Substitutions in an antibody Fv directed against AlkR

The target was the HTH-type transcriptional regulator AlkR from Actinomycetes.

Target sequence: MSRRSFARHFRSATGTSPHAWLRDQRLSLAEELLETTGLSIEQIATRVGYRHAAILREQFAARRGVSPSAYRRTFRRA

Starting Fv, numbered sequentially along each chain: VH: EVQLVQSGAEVKKPGESLKISCKGSGYTFTNYNIGWVRQMPGKGLEWMGFIRTYIGSTNYAPSFQGQVTISADKSISTAYLQWSSLKASDTAMYYCARLTISRERRVYDSWGQGTLVTVSS VL: DIQMTQSPSSLSASVGDRVTITCRASQSIDSYLAWYQQKPGKAPKLLIYAASSLQSGVPSRFSGSGSGTDFTLTISSLQPEDFATYYCQQLLGYPKTFGQGTKVEIK

Folding the sequences together gives this model.
Amino acid sequence: MSRRSFARHFRSATGTSPHAWLRDQRLSLAEELLETTGLSIEQIATRVGYRHAAILREQFAARRGVSPSAYRRTFRRA
Amino acid sequence: EVQLVQSGAEVKKPGESLKISCKGSGYTFTNYNIGWVRQMPGKGLEWMGFIRTYIGSTNYAPSFQGQVTISADKSISTAYLQWSSLKASDTAMYYCARLTISRERRVYDSWGQGTLVTVSS
Amino acid sequence: DIQMTQSPSSLSASVGDRVTITCRASQSIDSYLAWYQQKPGKAPKLLIYAASSLQSGVPSRFSGSGSGTDFTLTISSLQPEDFATYYCQQLLGYPKTFGQGTKVEIK
């Protein structure tokens, strides 16, 4: 299957590009880890597939409108 | 005390749009996520999806992706479930529930009273 | 998707009986499993979280056990108010799937 054919089938099935889908999956996992763990931002970045915490901070701020640390602070610990 | 109060029962025709609501009180709304659960008449509970109320990101179960829209207005502590075009098969009870997630506790610990949606010709 | 299978689908028991309901996950969910009770016309009520932890205000006759893929809800001495349908839910992955439910009838 060619890249072009794959991308077309992927968009038809999911409504988004493979690249945008992967980015959203990484951010969704990061959001869950921010909510459920005490891992550092760097540990989360590595866990979800970013090389550096700075990349996670950039992507999270761009797509979510707040920093990862600010998001974490809004949650009450159980 | 924590409460989730849902909008009232709806009787609709196929093809009509609908937006039902779930208002949280007794807690800081943006500190918790809101999930939606369908229960068809005589059937079990089906997880539809949820919204992260602070940032607005959503996850849907595959069978509901593209079929409904989950949203929230955090300025009024309210989550929404919305159809653009109802079908008779959308007839069901719809619950909202508050999701608590931490290392030790992942659970829907507070539930709305339910909104009955009836879709018939 | 992680599928949750409950057994049995329904059961009849007498007041005072010990009742056991099982829930099996299609893959390991560690201990991210909740049990809910639902009475007719009412919203579900949380009983057990983290597979075995009793929610505040829930009678001690309810208990949960298990980890990985196999989980059990036990009612040690069934009471008339325990007539309900019981659901498990996994909370590890997306979607956060429920079991199909177990209806407990008092006979």

All structures were computed, and each effect came from comparing predicted interfaces rather than from measurement.

1. The first variant combined heavy-chain R52G and R106Q. Arg52 had formed salt bridges with target Glu31 and Glu35, while Arg106 had paired with target Glu32 and rested against Thr36. When both substitutions were introduced, the prediction was far looser binding, and the starting design remained the incumbent. No reliable pose emerged. Removing two positive charges from an acidic patch was the likely cause, although their contributions could not be separated.

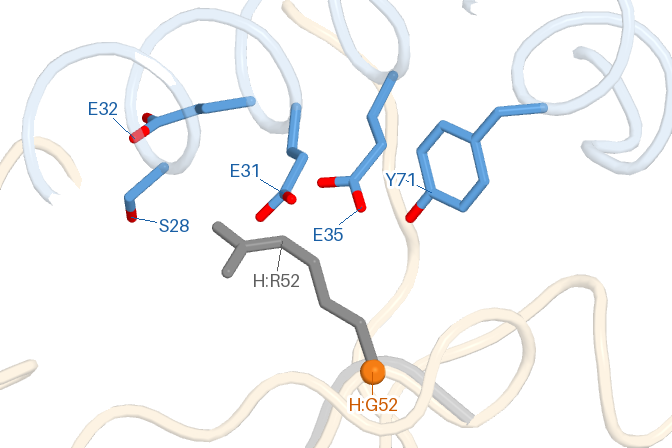
Heavy-chain R52G overlaid on the earlier pose near target Glu31, Glu32 and Glu35, with the old side chain gray, the new one orange and target residues blue. Each close-up shows one of several predicted models, with close polar atoms joined by dashes; a bond that most other predictions lack is treated as absent in the text.

2. Heavy-chain R52H replaced only the arginine that bridged target Glu31 and Glu35. Predicted target engagement was greatly reduced relative to the incumbent, which was kept. The variant could not be placed with confidence. Histidine is shorter than arginine and mostly neutral, so it probably could not hold both carboxylates.

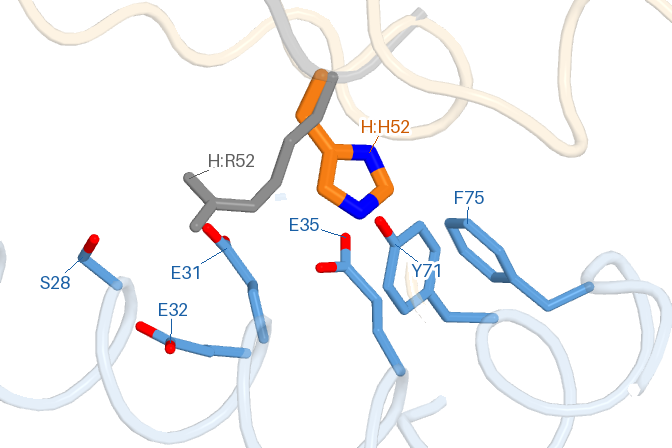
Heavy-chain R52H overlaid on the earlier pose near target Glu31, Glu32 and Glu35.

3. Heavy-chain R106D reversed the charge of the residue that contacted target Glu32 and Thr36. The substitution was predicted to make the antibody bind worse and was not retained. The new contacts were uncertain, but an aspartate near Glu32 would plausibly have turned attraction into repulsion.

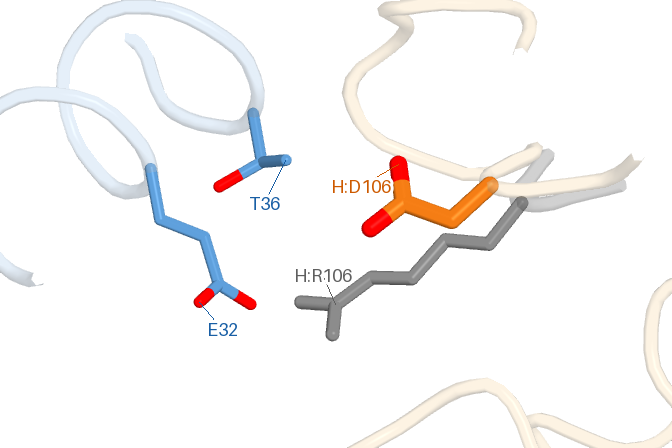
Heavy-chain R106D overlaid on the earlier pose beside target Glu32 and Thr36.

4. Heavy-chain S57G and S102T were combined with light-chain Y94K. Ser57 had hydrogen-bonded to target Glu31 and lain against Arg64, Ser102 had grazed target Glu35 and Thr36, and Tyr94 had rested on target Glu32. With these substitutions, the prediction showed looser binding, and the incumbent stood. No dependable pose was available to explain it. Losing the Ser57 hydroxyl may have mattered, but that change was not tested alone.

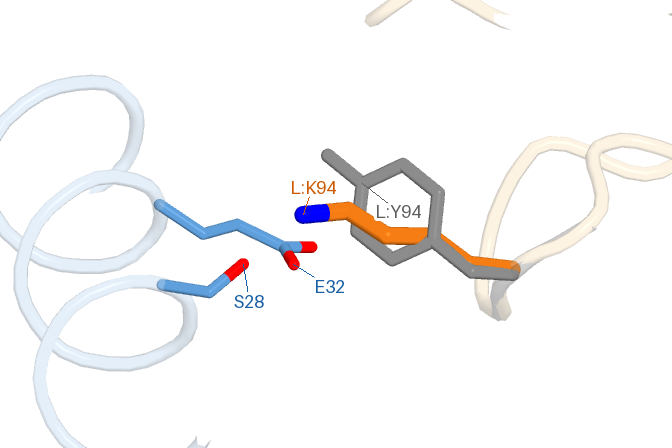
Light-chain Y94K overlaid on the earlier pose beside target Ser28 and Glu32.

5. Heavy-chain Y54K and I101V were combined with light-chain Y94P. Tyr54 had lain against target Val66, Tyr71 and Thr74, Ile101 against target Thr36, and Tyr94 against target Glu32. Computed engagement improved, and this variant became the incumbent. Lys54 kept the Tyr71 contact, Val101 now met target Glu35 and Phe75, and Pro94 only brushed Glu32. Heavy-chain Arg52 also gained a salt bridge to Glu32. The smaller side chains may have let the loops settle around the glutamates, with lysine adding favorable charge, but no single substitution could be credited.

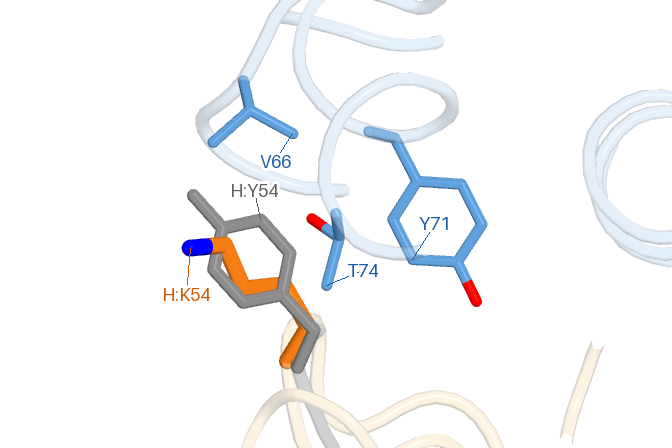
Heavy-chain Y54K with target Val66, Tyr71 and Thr74.

6. Heavy-chain R52N was introduced with light-chain G93K and P94H. Arg52 had bridged target Glu31, Glu32 and Glu35, whereas Gly93 and Pro94 had scarcely reached Glu32. The combination was predicted to make the antibody bind far worse and was discarded. Its pose was unresolved. Loss of the arginine was the likeliest cause, given the result for R52H, although the light-chain changes may have contributed.

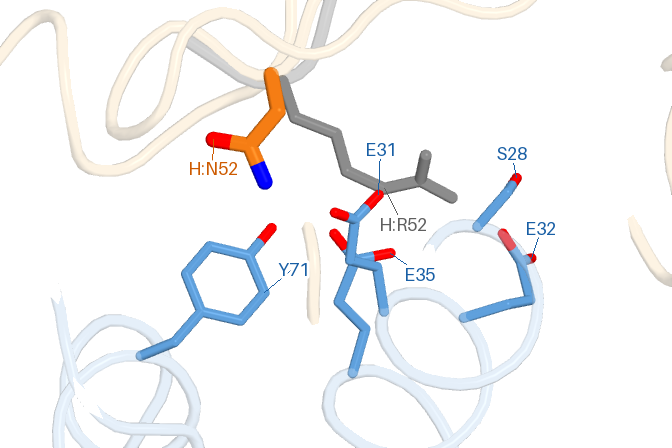
Heavy-chain R52N overlaid on the earlier pose near target Glu31, Glu32 and Glu35.

7. Light-chain Y32I replaced a tyrosine in marginal contact with target Thr36. Once it was introduced, the prediction showed tighter binding, and the substitution was carried forward. Ile32 made no consistent contact with the target, so the contacts did not explain the gain. Removing a bulky ring at the rim may have helped neighboring loops indirectly.

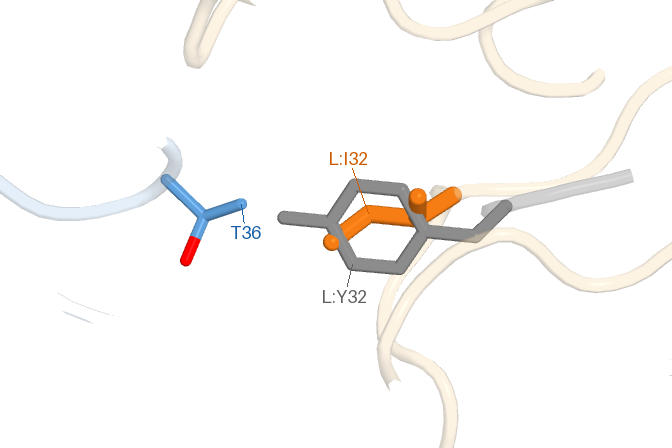
Light-chain Y32I with target Thr36.

8. This variant carried heavy-chain I55V, S102G and R106F. Ile55 had sat against target Glu31, Arg64 and Tyr71, Ser102 had grazed target Glu35, and Arg106 had paired with target Glu32 while touching Thr36. Modelled engagement fell far below that of the incumbent, which was retained. No trustworthy pose was found. Phenylalanine could not supply the charge of arginine, and glycine may have loosened the third heavy-chain loop, but neither effect was isolated.

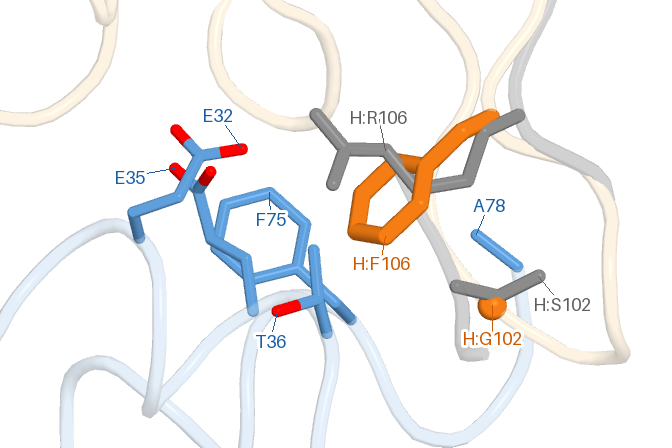
Heavy-chain R106F and S102G overlaid on the earlier pose near target Glu32, Glu35, Thr36 and Phe75.

9. Heavy-chain F50N and R52N were combined with light-chain K96R. Phe50 had lightly touched target Glu32, Lys96 had formed a salt bridge with it, and Arg52 had bridged target Glu31, Glu32 and Glu35. The substitutions were predicted to make the antibody bind far worse, and none was kept. The Fv adopted a different pose, in which Asn50 had no stable contact, Asn52 hydrogen-bonded to Glu32 and Arg96 paired with Glu35. An arginine on the light chain apparently could not replace the network around heavy-chain Arg52.

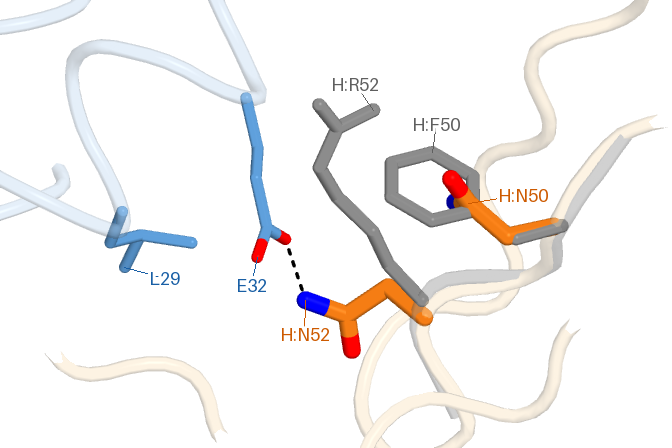
Heavy-chain R52N and F50N near target Leu29 and Glu32, with the earlier binder overlaid on the new pose.

10. Light-chain G93S added a small polar side chain where glycine had skimmed target Glu32. With serine in place, predicted binding held about steady, and the incumbent was unchanged. Ser93 remained just as peripheral, while heavy-chain Arg106 lost its salt bridge to Glu32. That particular bridge therefore seemed dispensable here, perhaps because other basic residues also engaged Glu32.

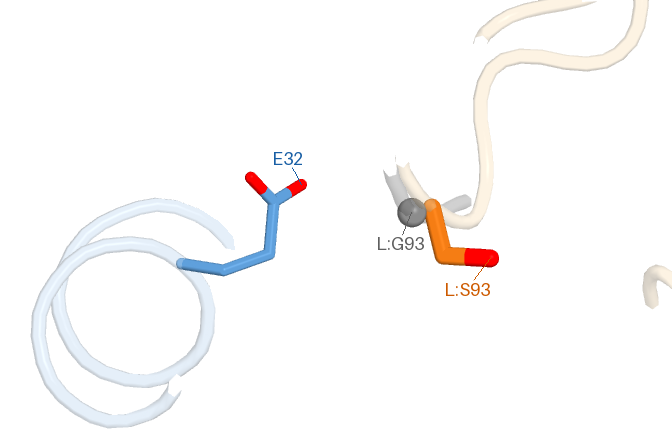
Light-chain G93S with target Glu32.

11. Heavy-chain N33H replaced an asparagine that hydrogen-bonded to target Glu35. Predicted engagement improved relative to the incumbent, and the substitution was adopted. His33 preserved the hydrogen bond and also pressed against target Glu35 and Phe75. The imidazole ring probably suited this site because it offered both a donor for the carboxylate and a flat surface for the nearby aromatic ring.

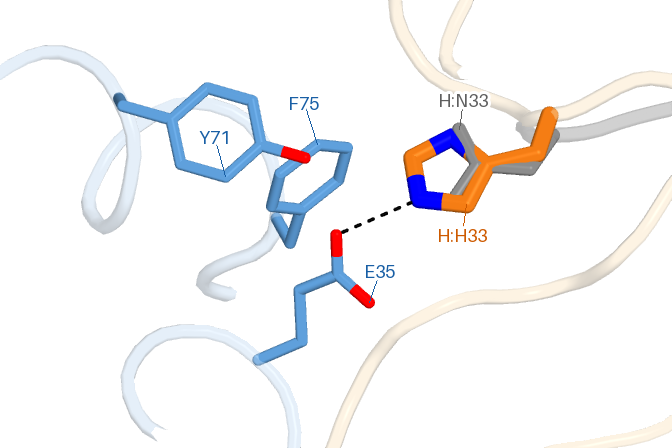
Heavy-chain N33H with target Glu35, Tyr71 and Phe75.

12. Heavy-chain I55T and S102P were introduced together. Ile55 had contacted target Glu31, Arg64 and Tyr71, and Ser102 had only brushed target Glu35 and Phe75. The pair was predicted to make the antibody bind better and entered the incumbent. Thr55 hydrogen-bonded to Glu31 while staying against Arg64 and Tyr71, and Pro102 settled onto Phe75. Elsewhere, heavy-chain Lys54 gained contact with target Thr74, and heavy-chain Asn59 lost a hydrogen bond to target Ser28. A hydroxyl beside the glutamate and a rigid, nonpolar ring beside the phenylalanine were both plausible benefits, though their shares were unknown.

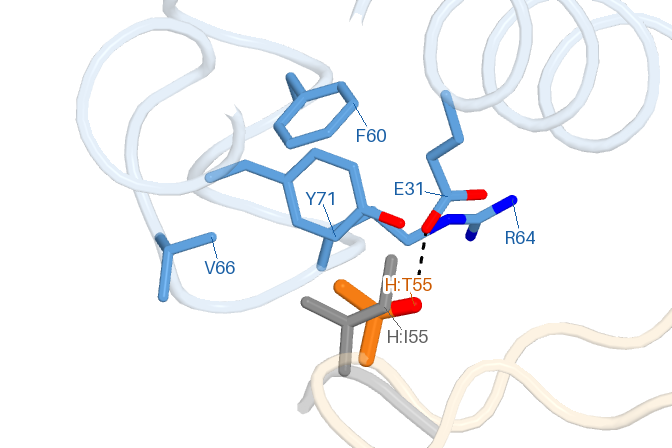
Heavy-chain I55T with target Glu31, Arg64, Val66 and Tyr71.

13. Heavy-chain T55R replaced the threonine that bonded to target Glu31 and lay against Arg64 and Tyr71. When arginine was introduced, the prediction was far looser binding, so threonine was kept. Arg55 hydrogen-bonded to the backbone of target Arg64 and leaned on Arg64 and Val66, giving up Glu31 and Tyr71. Heavy-chain Lys54 lost contact with target Tyr71 and Thr74, as did heavy-chain Ser57 with target Arg64. The long side chain probably fitted this compact site poorly and displaced its loop.

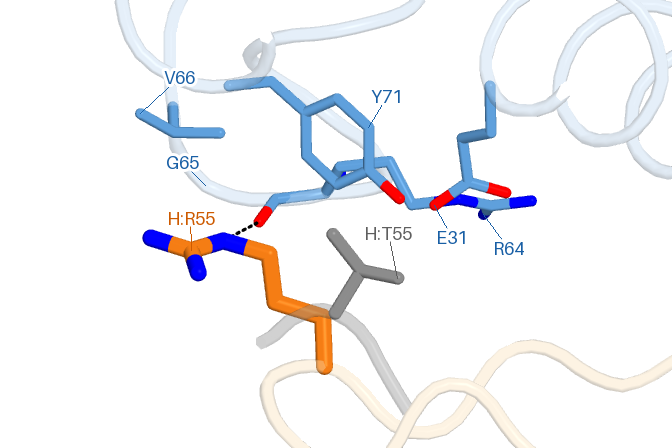
Heavy-chain T55R with target Glu31, Arg64, Val66 and Tyr71.

14. Light-chain G93L placed a hydrophobic side chain where glycine had hardly reached target Glu32. Computed engagement was comparable to that of the incumbent, which stayed. Leu93 likewise made only glancing contact, although heavy-chain Arg52 gained packing against Glu32. Taken with G93S, this suggested that position 93 contributed little to the interface.

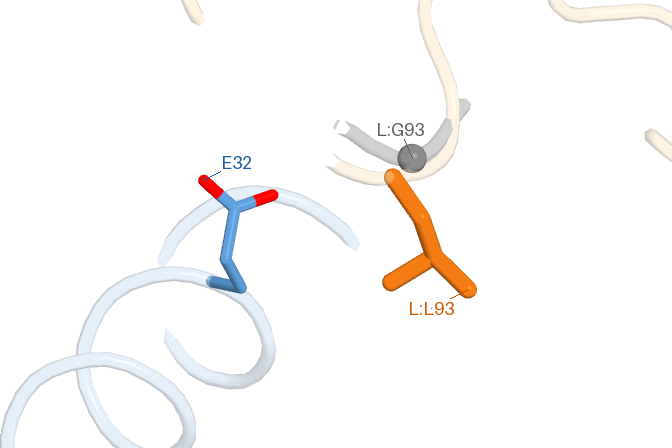
Light-chain G93L with target Glu32.

15. Heavy-chain V101T was paired with heavy-chain R105F. Val101 had rested against target Glu35 and Phe75, and Arg105 had grazed target Phe75 and Arg77. The pair was predicted to make the antibody bind far worse and was rejected. Thr101 kept only a faint contact with Phe75, and Phe105 found no lasting partner. Heavy-chain Lys54 lost target Thr74, heavy-chain Arg103 lost its hydrogen bond to the target Thr36 backbone, and light-chain Pro94 no longer lay against target Glu32. A polar group at position 101, the lost charge at 105, or both may have unsettled the wider interface.

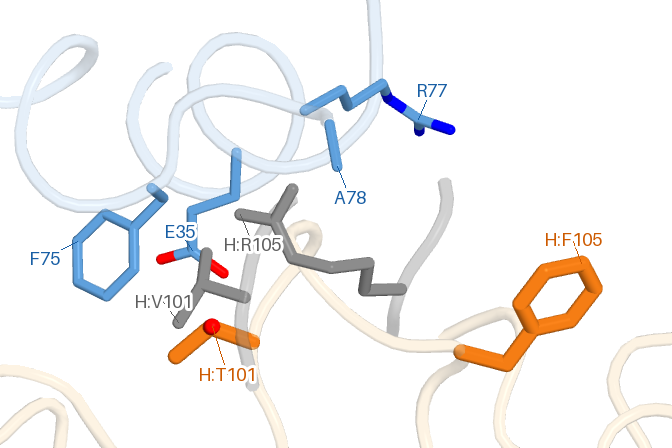
Heavy-chain V101T and R105F with target Glu35, Phe75, Arg77 and Ala78.

The best design overall was variant 12, which was predicted to bind far better than the starting Fv and had a confidently modelled interface. It carried heavy-chain N33H, Y54K, I55T, I101V and S102P, with light-chain Y32I and Y94P.

Final sequence: VH: EVQLVQSGAEVKKPGESLKISCKGSGYTFTNYHIGWVRQMPGKGLEWMGFIRTKTGSTNYAPSFQGQVTISADKSISTAYLQWSSLKASDTAMYYCARLTVPRERRVYDSWGQGTLVTVSS VL: DIQMTQSPSSLSASVGDRVTITCRASQSIDSILAWYQQKPGKAPKLLIYAASSLQSGVPSRFSGSGSGTDFTLTISSLQPEDFATYYCQQLLGPPKTFGQGTKVEIK

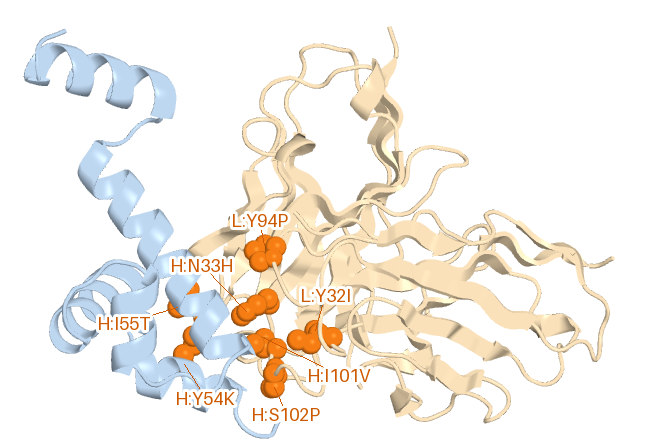
The final complex, with the target pale blue, the binder pale orange and side chains that differ from the start shown as orange spheres.

Above all, the predictions favored positive charge facing the helical stretch of target Glu31, Glu32 and Glu35. Heavy-chain Arg52 engaged that whole patch, and every variant lacking it was predicted to bind far worse. It was supported by heavy-chain Arg106, which reached Glu32 and Glu35 in the final design, and by light-chain Lys96 at Glu32. Around these charges, the predictions favored compact heavy-chain hydrogen-bond donors: His33 toward target Glu35, and Thr55 and Ser57 toward target Glu31.

Beside the acidic patch, the favored design met target Phe75 with the ring of heavy-chain His33 and the small nonpolar Val101 and Pro102. Heavy-chain Lys54 lay along target Tyr71 and Thr74, and heavy-chain Arg103 held the backbone of target Thr36. On the light chain, isoleucine was preferred to tyrosine at position 32, and position 93 tolerated serine or leucine. The predictions argued against replacing heavy-chain Arg52, placing an acid at heavy-chain 106 or putting a long basic side chain at heavy-chain 55. They also disfavored a polar residue at heavy-chain 101 combined with the loss of Arg105.